The target is HY568_06310, a bacterial protein of the UPF0102 family, and the sequence used here may be a single domain of it.

Target sequence: MWRERAARCGERIAEEFLTLRGCDIVDRNVRVGRGEIDLVARDQGQVVFVEVKFRTAGGRGTALDAVTFRKREDVGRAAAGYLARRGLCDRPVRFDVIGITWRADGSELLVQHVPNAYAGGRSQFF

Its binding site combines a helical face, running from W2 to R21, with a strand spanning E108 to H113. The strand is reached through W102 and the short loop that follows it.

The starting design is an 83-residue minibinder: STFRIRVDDGEVEDGELSDAFMKHLLKVLKEFIQELKEDKKKKKKKKKKKKKKKKKKKDEEEEDEIFRQLKRFYRRLKRMIRR

Co-folded model of the target and the binder:
């Protein structure tokens, strides 16, 4: 329950952040095969696949510390399937990460947006 | 890019876009806090039906502390925005 509530809270923060920066949110919680995509957005014709991390942290760590190598592969496959099913394979694509870190002492909320976080994002597709 | 909100010293990046974001953040946090209150109420009812190990009791104490700090952050953020 805490984990589900926190994940949804993080996604809502990320949606608003992206919307205020000019993106349209077009899909949420997309599952294709083993992969899951938290948000799909459109940024001026570019399809943006977004991973959202929401963490409480007691130290100097951030939500971005949790990104793993194998999850990137699963996300890439899910993105490819998403694009194929919607006939969007010729659209420009990028992968973003939004890390939302809340300090456990209640002092700070940190939102980190890493556009094109999988630089050479094709690495998800090899 | 990084967007940081420190309620102890009122530091916010991004000027006027930050104001719009901050208002929506308050709404999101208020709803999150309300959801956690309802979940805590449900857990209290279920707890009558079963006994749990010390580990589960410790986890509840940590969740309670996090919840108190979340409410503190929310109240301080609301004051900082002056709405």
């Amino acid at each position: 329950m805490w984990r589900e509530r926190a994940a949804r809270c993080g996604e809502r923060i990320a949606e608003e952040f992206l919307t205020l920066r000019g993106c349209d949110i077009v899909d949420r919680n997309v599952r294709v095969g083993r992969g899951e995509i938290d948000l799909v957005a459109r940024d001026q014709g570019q399809v943006v696949f977004v991973e959202v991390k929401f963490r409480t942290a007691g130290g100097r760590g951030t939500a971005l510390d949790a990104v793993t190598f194998r999850k990137r592969e699963d996300v890439g496959r899910a993105a490819a399937g998403y694009l194929a099913r919607r006939g969007l394979c010729d659209r420009p694509v990028r992968f973003d990460v939004i890390g939302i870190t809340w300090r456990a002492d209640g002092s700070e909320l940190l939102v980190q947006h890493v556009p094109n976080a999988y630089a050479g994002g094709r690495s998800q597709f090899f | 890019s990084t967007f940081r909100i420190r309620v102890d010293d009122g530091e916010v990046e991004d000027g006027e876009l930050s104001d719009a974001f901050m208002k929506h953040l308050l709404k999101v946090l208020k709803e999150f806090i309300q959801e956690l209150k309802e979940d805590k109420k449900k857990k209290k009812k279920k707890k009558k039906k079963k006994k749990k190990k010390k580990k589960k009791k410790k986890d509840e104490e940590e969740e309670d502390e996090i919840f108190r700090q979340l409410k503190r952050f929310y109240r301080r953020l609301k004051r900082m925005i002056r709405r």

The binder lays its opening strand alongside the target's strand, rests its first helix on the helical face, and brings its second helix up to the target's W102. All the structures and binding effects described here are computed, and none has been measured. Each step makes several swaps in the best design so far and is compared with it, so an outcome belongs to the whole group.

What does H24F/I66V/Q69E do to the two helices? Predicted affinity rises. The binder's H24 meets only the target's E16, whereas phenylalanine also reaches R12 and I13, plausibly giving that helical face a better nonpolar cover. On the second helix, the smaller V66 keeps the target's W2 and trades W102 for T56. The binder's E69 also leaves W102, but gains a hydrogen bond to the backbone of the target's G106. All three swaps are carried forward.

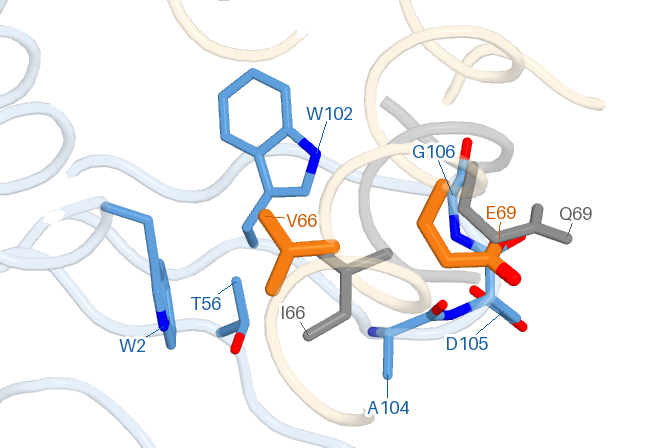
Q69E and I66V near the target's W2, T56, W102 and G106, with old side chains in gray, new ones in orange and target residues in blue. Only one of the repeated predictions is pictured each time, with dashes for its possible hydrogen bonds; some don't hold up in repeat predictions, and the text doesn't count them.

How does D8I/D59M fare, with two acids turned nonpolar? It comes out behind in the prediction. The binder's D8 only grazes the target's S107, while isoleucine lies against L110 and Q112 and makes backbone hydrogen bonds with V111 and H113, suggesting that the binder's strand has slid along its partner. Older contacts at the binder's tip disappear, and M59 gives up a salt bridge to the target's R3. The new pairing apparently fails to cover those costs.

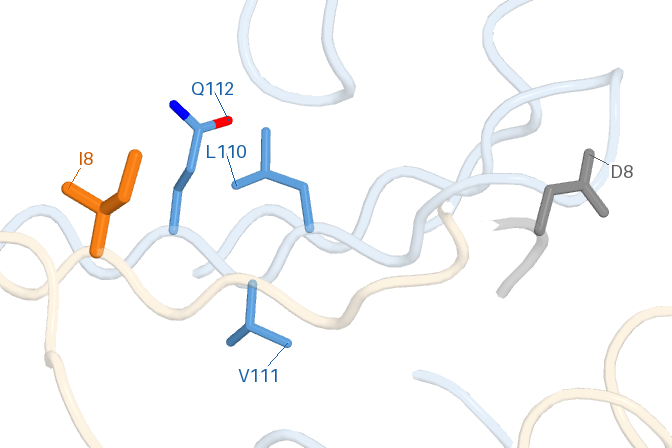
D8I beside the target's L110, V111 and Q112, with the old binder laid onto the new pose.

What about S1D/F32H/E62N? Predicted affinity falls sharply. The binder's D1 gains a salt bridge to the target's R21, but its D14 loses one to the same residue. In the first helix, histidine keeps the target's R5 and C9 but lets go of A6, and its polar ring may suit that small nonpolar patch poorly. In the second, N62 loses the target's W2 and R3, and the binder's D59 comes away from R3 too.

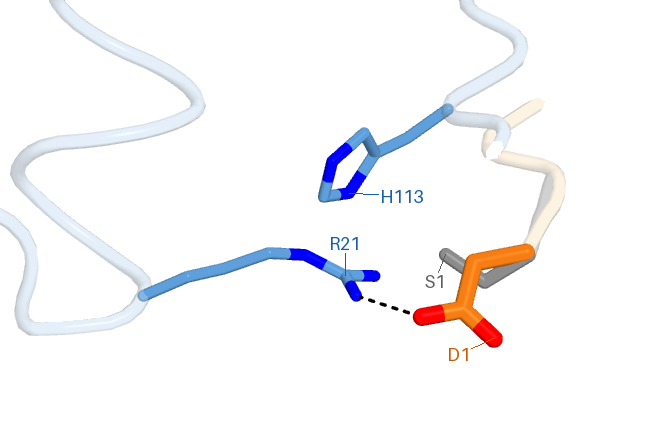
S1D with the target's R21 and H113.

Does I5F/D8I/F32L change the picture? This version trails in the prediction. The binder's F5 touches the target's L109 but lacks the backbone hydrogen bond that isoleucine made there, and this time I8 finds no lasting partner. Leucine at binder position 32 covers the target's R5, A6 and C9 just as phenylalanine did. The contacts therefore point more toward a loosened strand than toward the helix.

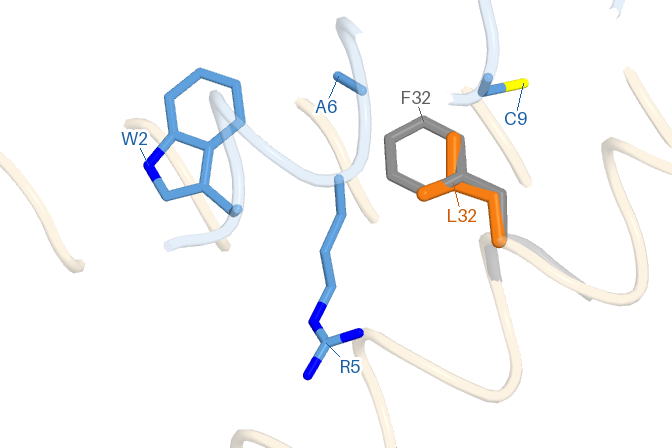
F32L among the target's W2, R5, A6 and C9.

What happens with I5A/F24M/D59A/E62D? Predicted affinity drops. The binder's A5 preserves the backbone bond to the target's L109, which needs no particular side chain. Methionine at binder position 24, however, keeps only the target's E16, giving up the ring's reach to R12 and I13. Neither A59 nor D62 holds the target's R3: alanine has no charge, and aspartate may be too short to stand in for glutamate.

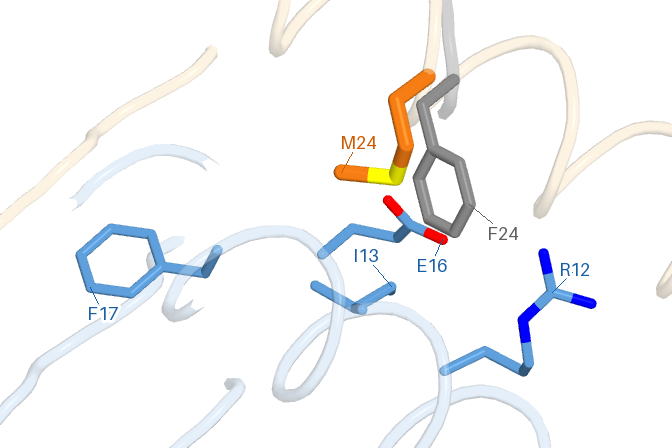
F24M facing the target's R12, I13, E16 and F17.

Where does I5A/D59E/E63M/E69R land? It falls behind in the prediction. The binder's A5 again keeps its backbone bond, and M63 touches the target's W2 as glutamate did. Its E59 retains a negative charge but not the salt bridge to the target's R3. Reversing the charge at binder position 69 moves a hydrogen bond from the target's G106 backbone to that of A104, and trades D105 for W102. Weaker charge pairing may contribute, though no single cause stands out.

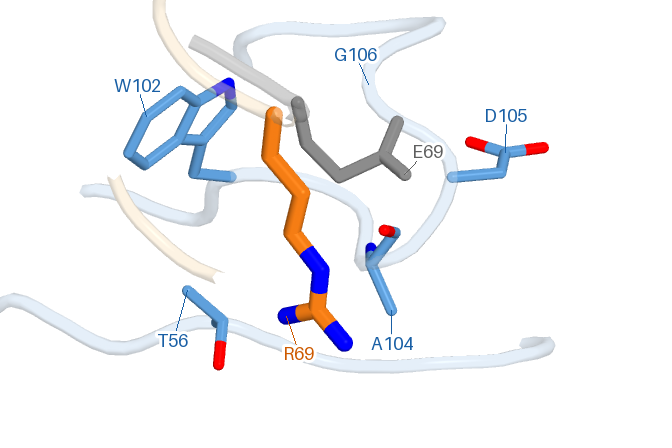
E69R near the target's W102, A104, D105 and G106.

What is the effect of R4D/L25M? Predicted affinity falls a long way, and the pose shifts. The binder's R4 lies across the target's E108 and L110 and forms a salt bridge with E108. Aspartate loses all of that and brings a negative charge toward an acidic partner, while the binder's tip comes away from the target. Since M25 keeps leucine's contacts with the target's I13 and L109, the charge reversal is the likelier cause.

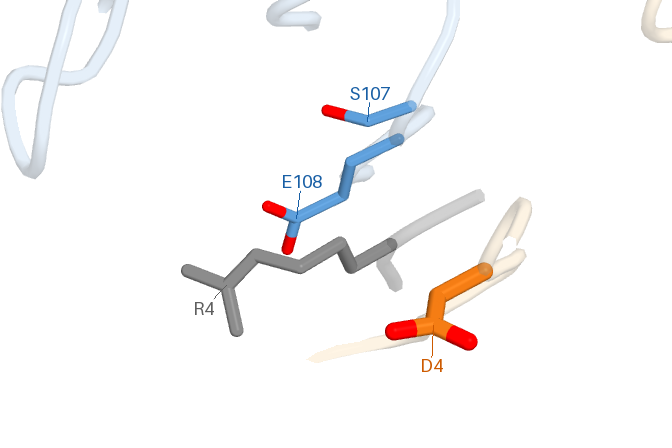
R4D by the target's S107 and E108, with the old binder laid onto the new pose.

And S1D/T2S/L17P/E63M? The modelled affinity goes down. The binder's D1 only brushes the target's H113, where serine made a backbone hydrogen bond, and S2 moves from the target's L110 to Q112. Proline in the binder's loop loses leucine's nonpolar contact with the target's L20, and the nearby salt bridge from binder D14 to target R21 goes as well. With M63 still against the target's W2, the trouble seems to lie in the tip and loop.

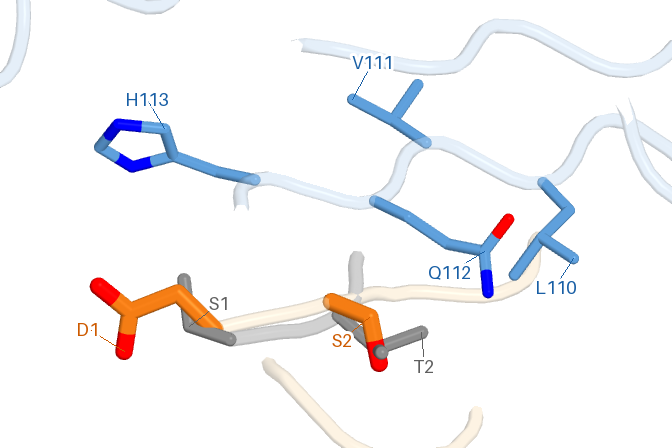
S1D and T2S along the target's L110, V111, Q112 and H113.

What comes of E38K/D59M/F73V? Predicted affinity is essentially unchanged. Binder position 38 has no stable target contact with either charge, and M59 again loses the salt bridge to the target's R3. The binder's F73 spans the target's W102 and G106 through L109, while valine touches only G106. Meanwhile the binder's V28 gains the target's C9 and I13, and V66 gains W102, which may compensate. The large ring looks dispensable, but these swaps are not kept.

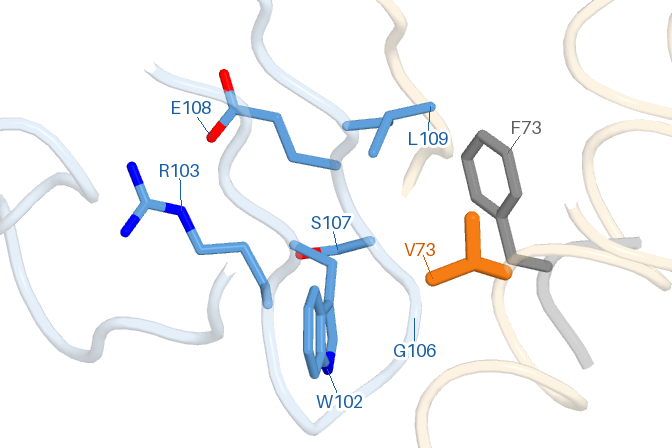
F73V against the target's W102 and the stretch from G106 to L109.

How does the site respond to V7H/F24W/E35W/E69Y? The design comes out far behind in the prediction, and no reliable bound arrangement emerges. Before the swaps, the binder's V7 pairs with the target's S107, F24 covers R12, I13 and E16, E35 forms a salt bridge with R5, and E69 bonds to the G106 backbone. Every replacement is bulkier, so crowding is plausible, but there are no trustworthy new contacts to check that against.

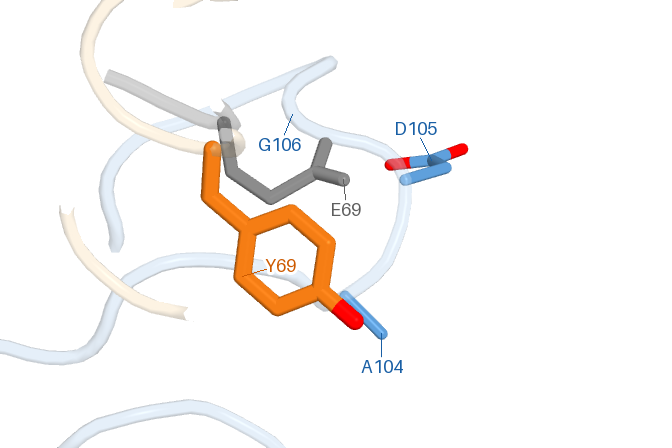
E69Y with the target's A104, D105 and G106.

What does D8I/F32L/F73I/R76N bring? It comes out ahead in the prediction. The binder's I8 makes backbone hydrogen bonds with the target's V111 and H113 and touches Q112. In this shifted pairing, the binder's R6 bonds to the backbone of the target's L109 and V111 and keeps its salt bridge to E108.

The binder's L32 retains the target's R5, A6 and C9, and I73 keeps W102 and G106 with less bulk. Where the binder's R76 hardly reached the target, asparagine forms a hydrogen bond to the G106 backbone. D8I and F32L have both appeared in unsuccessful steps, so any benefit from them probably depends on their company. All four swaps join the best design so far.

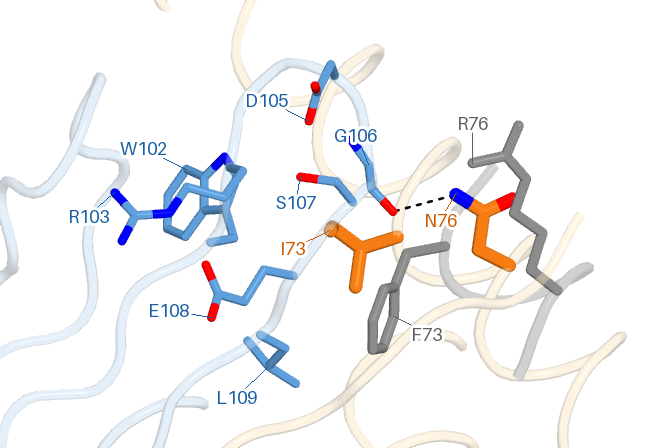
F73I and R76N beside the target's W102 and the stretch from D105 to L109.

What follows from R6L/D39N? Predicted affinity drops steeply. The binder's L6 touches the target's L110 and keeps a backbone bond to V111, but loses the bond to L109 and the salt bridge to E108. At the far end of the first helix, N39 lets go of the target's R5, which aspartate held through a salt bridge. Both swaps remove a complementary charge, and either could account for much of the decline.

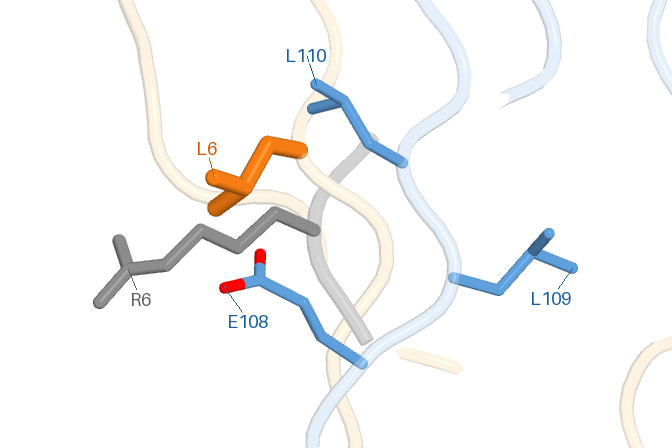
R6L next to the target's E108, L109 and L110.

How does I8V/L32F/E69R compare? It ends up far behind in the prediction. The binder's V8 keeps isoleucine's contacts, and the restored F32 adds the target's F54. The binder's R69 moves its hydrogen bond from the target's W102, glutamate's partner at this stage, to T56, while E62 loses its contact with the target's W2. These modest changes do not explain so large a fall, although arginine at binder position 69 has now been in two losing designs.

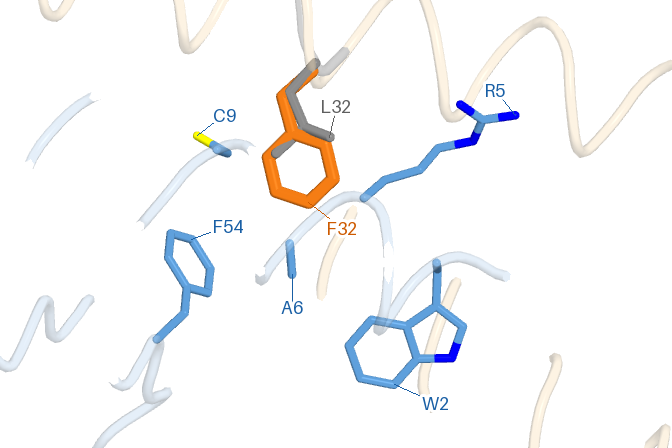
L32F among the target's W2, R5, A6, C9 and F54.

What about E31A/I73W? Here predicted affinity falls heavily. Alanine removes the salt bridge from the binder's E31 to the target's R12. Tryptophan keeps isoleucine's contacts and extends to the target's E108 and L109, but elsewhere on the second helix D59 loses the target's R3 and E62 loses W2. The large ring may nudge that helix out of place, or the missing salt bridge may matter more.

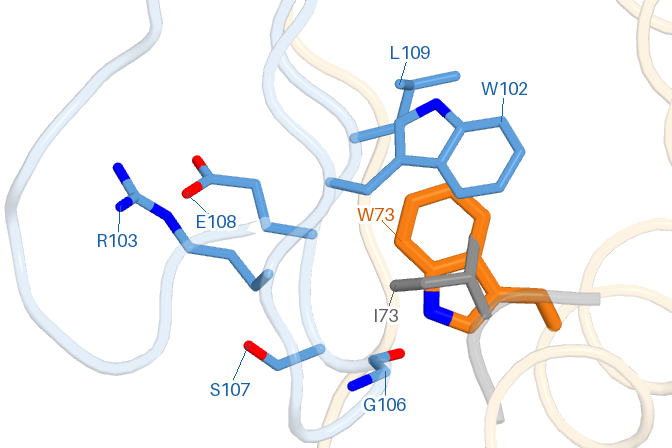
I73W near the target's W102, G106, E108 and L109.

What does the target make of F21V/L32Y/V66I/R72Y? The prediction puts this design far behind and gives it no dependable pose. The binder's F21 had covered the target's I13, E16, F17 and L20, a largely nonpolar patch that valine would struggle to fill. Tyrosine adds bulk and a hydroxyl where L32 met the target's A6 and C9, and also replaces R72, which bonded to the target's A104 backbone. V66I restores the starting residue beside the target's W2 and W102. Which swap matters most is unknown.

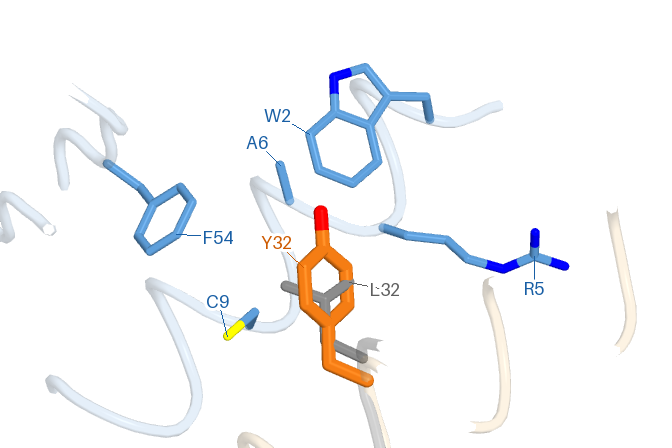
L32Y with the target's W2, R5, A6, C9 and F54.

What happens when L25V/E35A trims the first helix? Predicted affinity rises. The binder's V25 keeps the target's I13 but no longer reaches L109, and A35 still touches the target's R5 without the salt bridge. The contacts show only losses, so they do not explain the gain. Smaller side chains might let the helix sit more comfortably, and the binder's D39 still supplies a charged partner for the target's R5. Both swaps are carried forward.

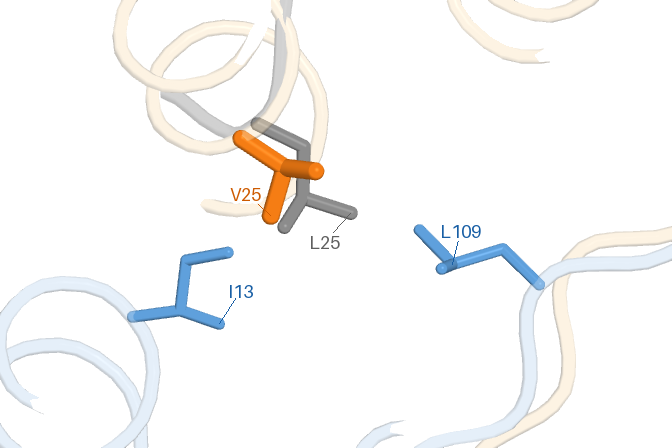
L25V beside the target's I13 and L109.

Does I5F/V28A/K42E make a difference? Predicted affinity holds about level. The binder's F5 adds the target's V111 to its contact with L109, while A28 keeps the target's I13 but gives up C9 and R12. Binder position 42 stays clear of the target either way. Extra coverage on the strand may offset the loss on the helix, and the best design so far stays as it is.

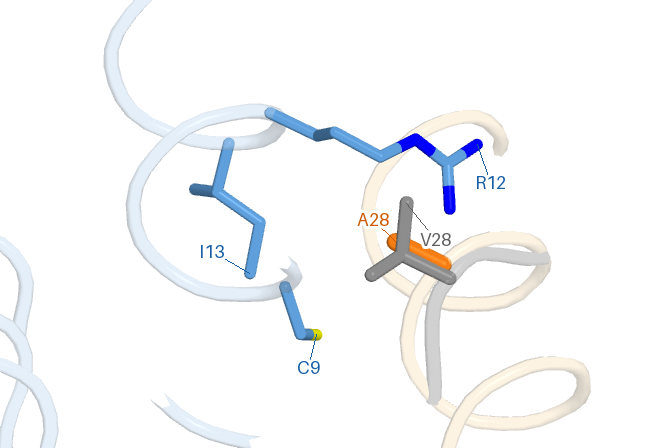
V28A facing the target's C9, R12 and I13.

How does R6I/D9Y/D14E/L32W turn out? Predicted affinity plunges. The binder's I6 keeps its backbone pairing but loses the salt bridge to the target's E108. Its Y9 still touches the target's R21, but without aspartate's salt bridge or its hydrogen bond to H113, and E14 loses R21 despite keeping its charge. The binder's W32 reaches further, to the target's F54 and W102, yet V66 and E69 both leave W102. The added nonpolar surface apparently cannot replace the lost polar interactions.

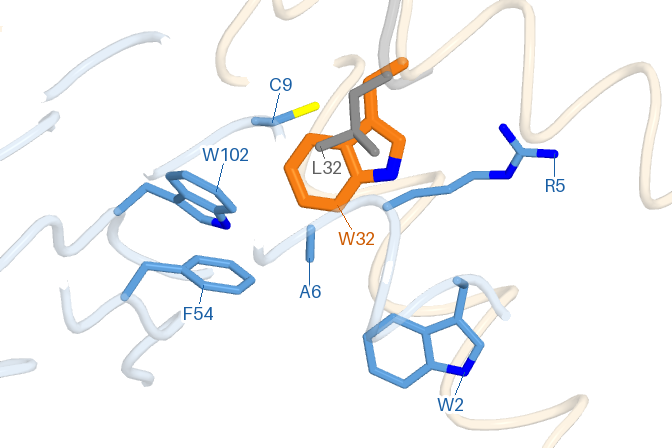
L32W among the target's R5, A6, C9, F54 and W102.

What does F24L/D39L/L70A do? It lands far behind in the prediction. The binder's L24 keeps the target's E16 but loses R12, much as methionine did. Its L39 abandons the salt bridge to the target's R5 and touches W2 instead. Shrinking the binder's L70 to alanine leaves only a glancing contact with the target's W102, which V66 and E69 also lose. Uncovering that tryptophan is a plausible part of the cost.

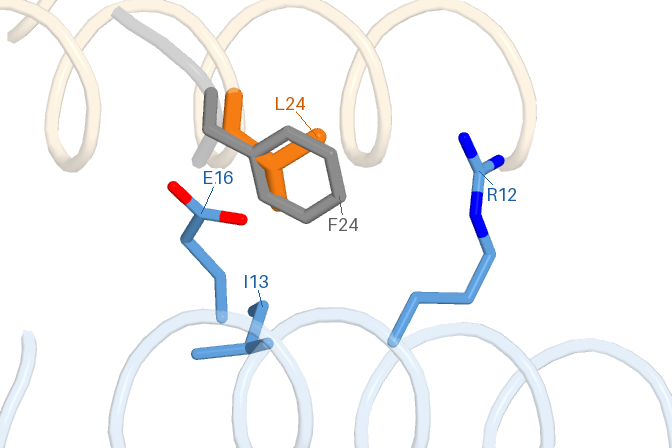
F24L facing the target's R12, I13 and E16.

The best design overall is the one produced by L25V/E35A, which also carries H24F/I66V/Q69E and D8I/F32L/F73I/R76N. It comes out far ahead of the start in the prediction, and its interface is modelled with confidence.

Final sequence: STFRIRVIDGEVEDGELSDAFMKFVLKVLKELIQALKEDKKKKKKKKKKKKKKKKKKKDEEEEDEVFRELKRIYRNLKRMIRR

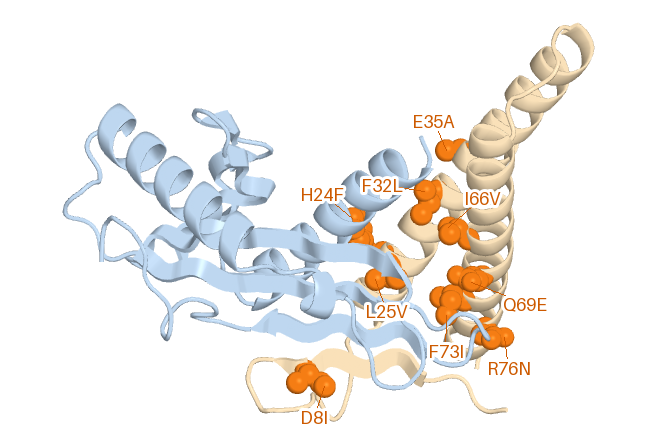
The whole final complex, with the target in pale blue, the binder in pale orange and the side chains that differ from the start as orange spheres.

So what does this target want? With the caution that no swap is tested alone, the predictions favor a binder strand that pairs with the target's backbone from S107 to H113, through binder positions 4, 6, 8 and 10, with isoleucine at 8. They also favor complementary charges: the binder's R4 and R6 for the target's E108, D9 and D14 for R21, E31 for R12, D39 for R5, and E62 for R3.

On the binder's first helix, the predictions favor phenylalanines at 21 and 24 over the target's helical face, followed by compact nonpolar residues: V25, V28, L32 and A35. On the second, they favor V66, L70 and I73 around the target's W102, with E69 hydrogen bonding to it and R72 and N76 bonding to the backbone of the adjoining loop.

The changes to avoid are those that recur in, or stand out among, the designs predicted to bind less well: removing the charge at binder position 6 or 39, reversing it at 4 or 69, shrinking 21, 24 or 70, and putting a large ring at 32 or 73 in the final arrangement. Touching more of this target does not reliably raise predicted affinity, and the favored designs combine modest side chains on the helices with an intact strand pairing and well-placed charges.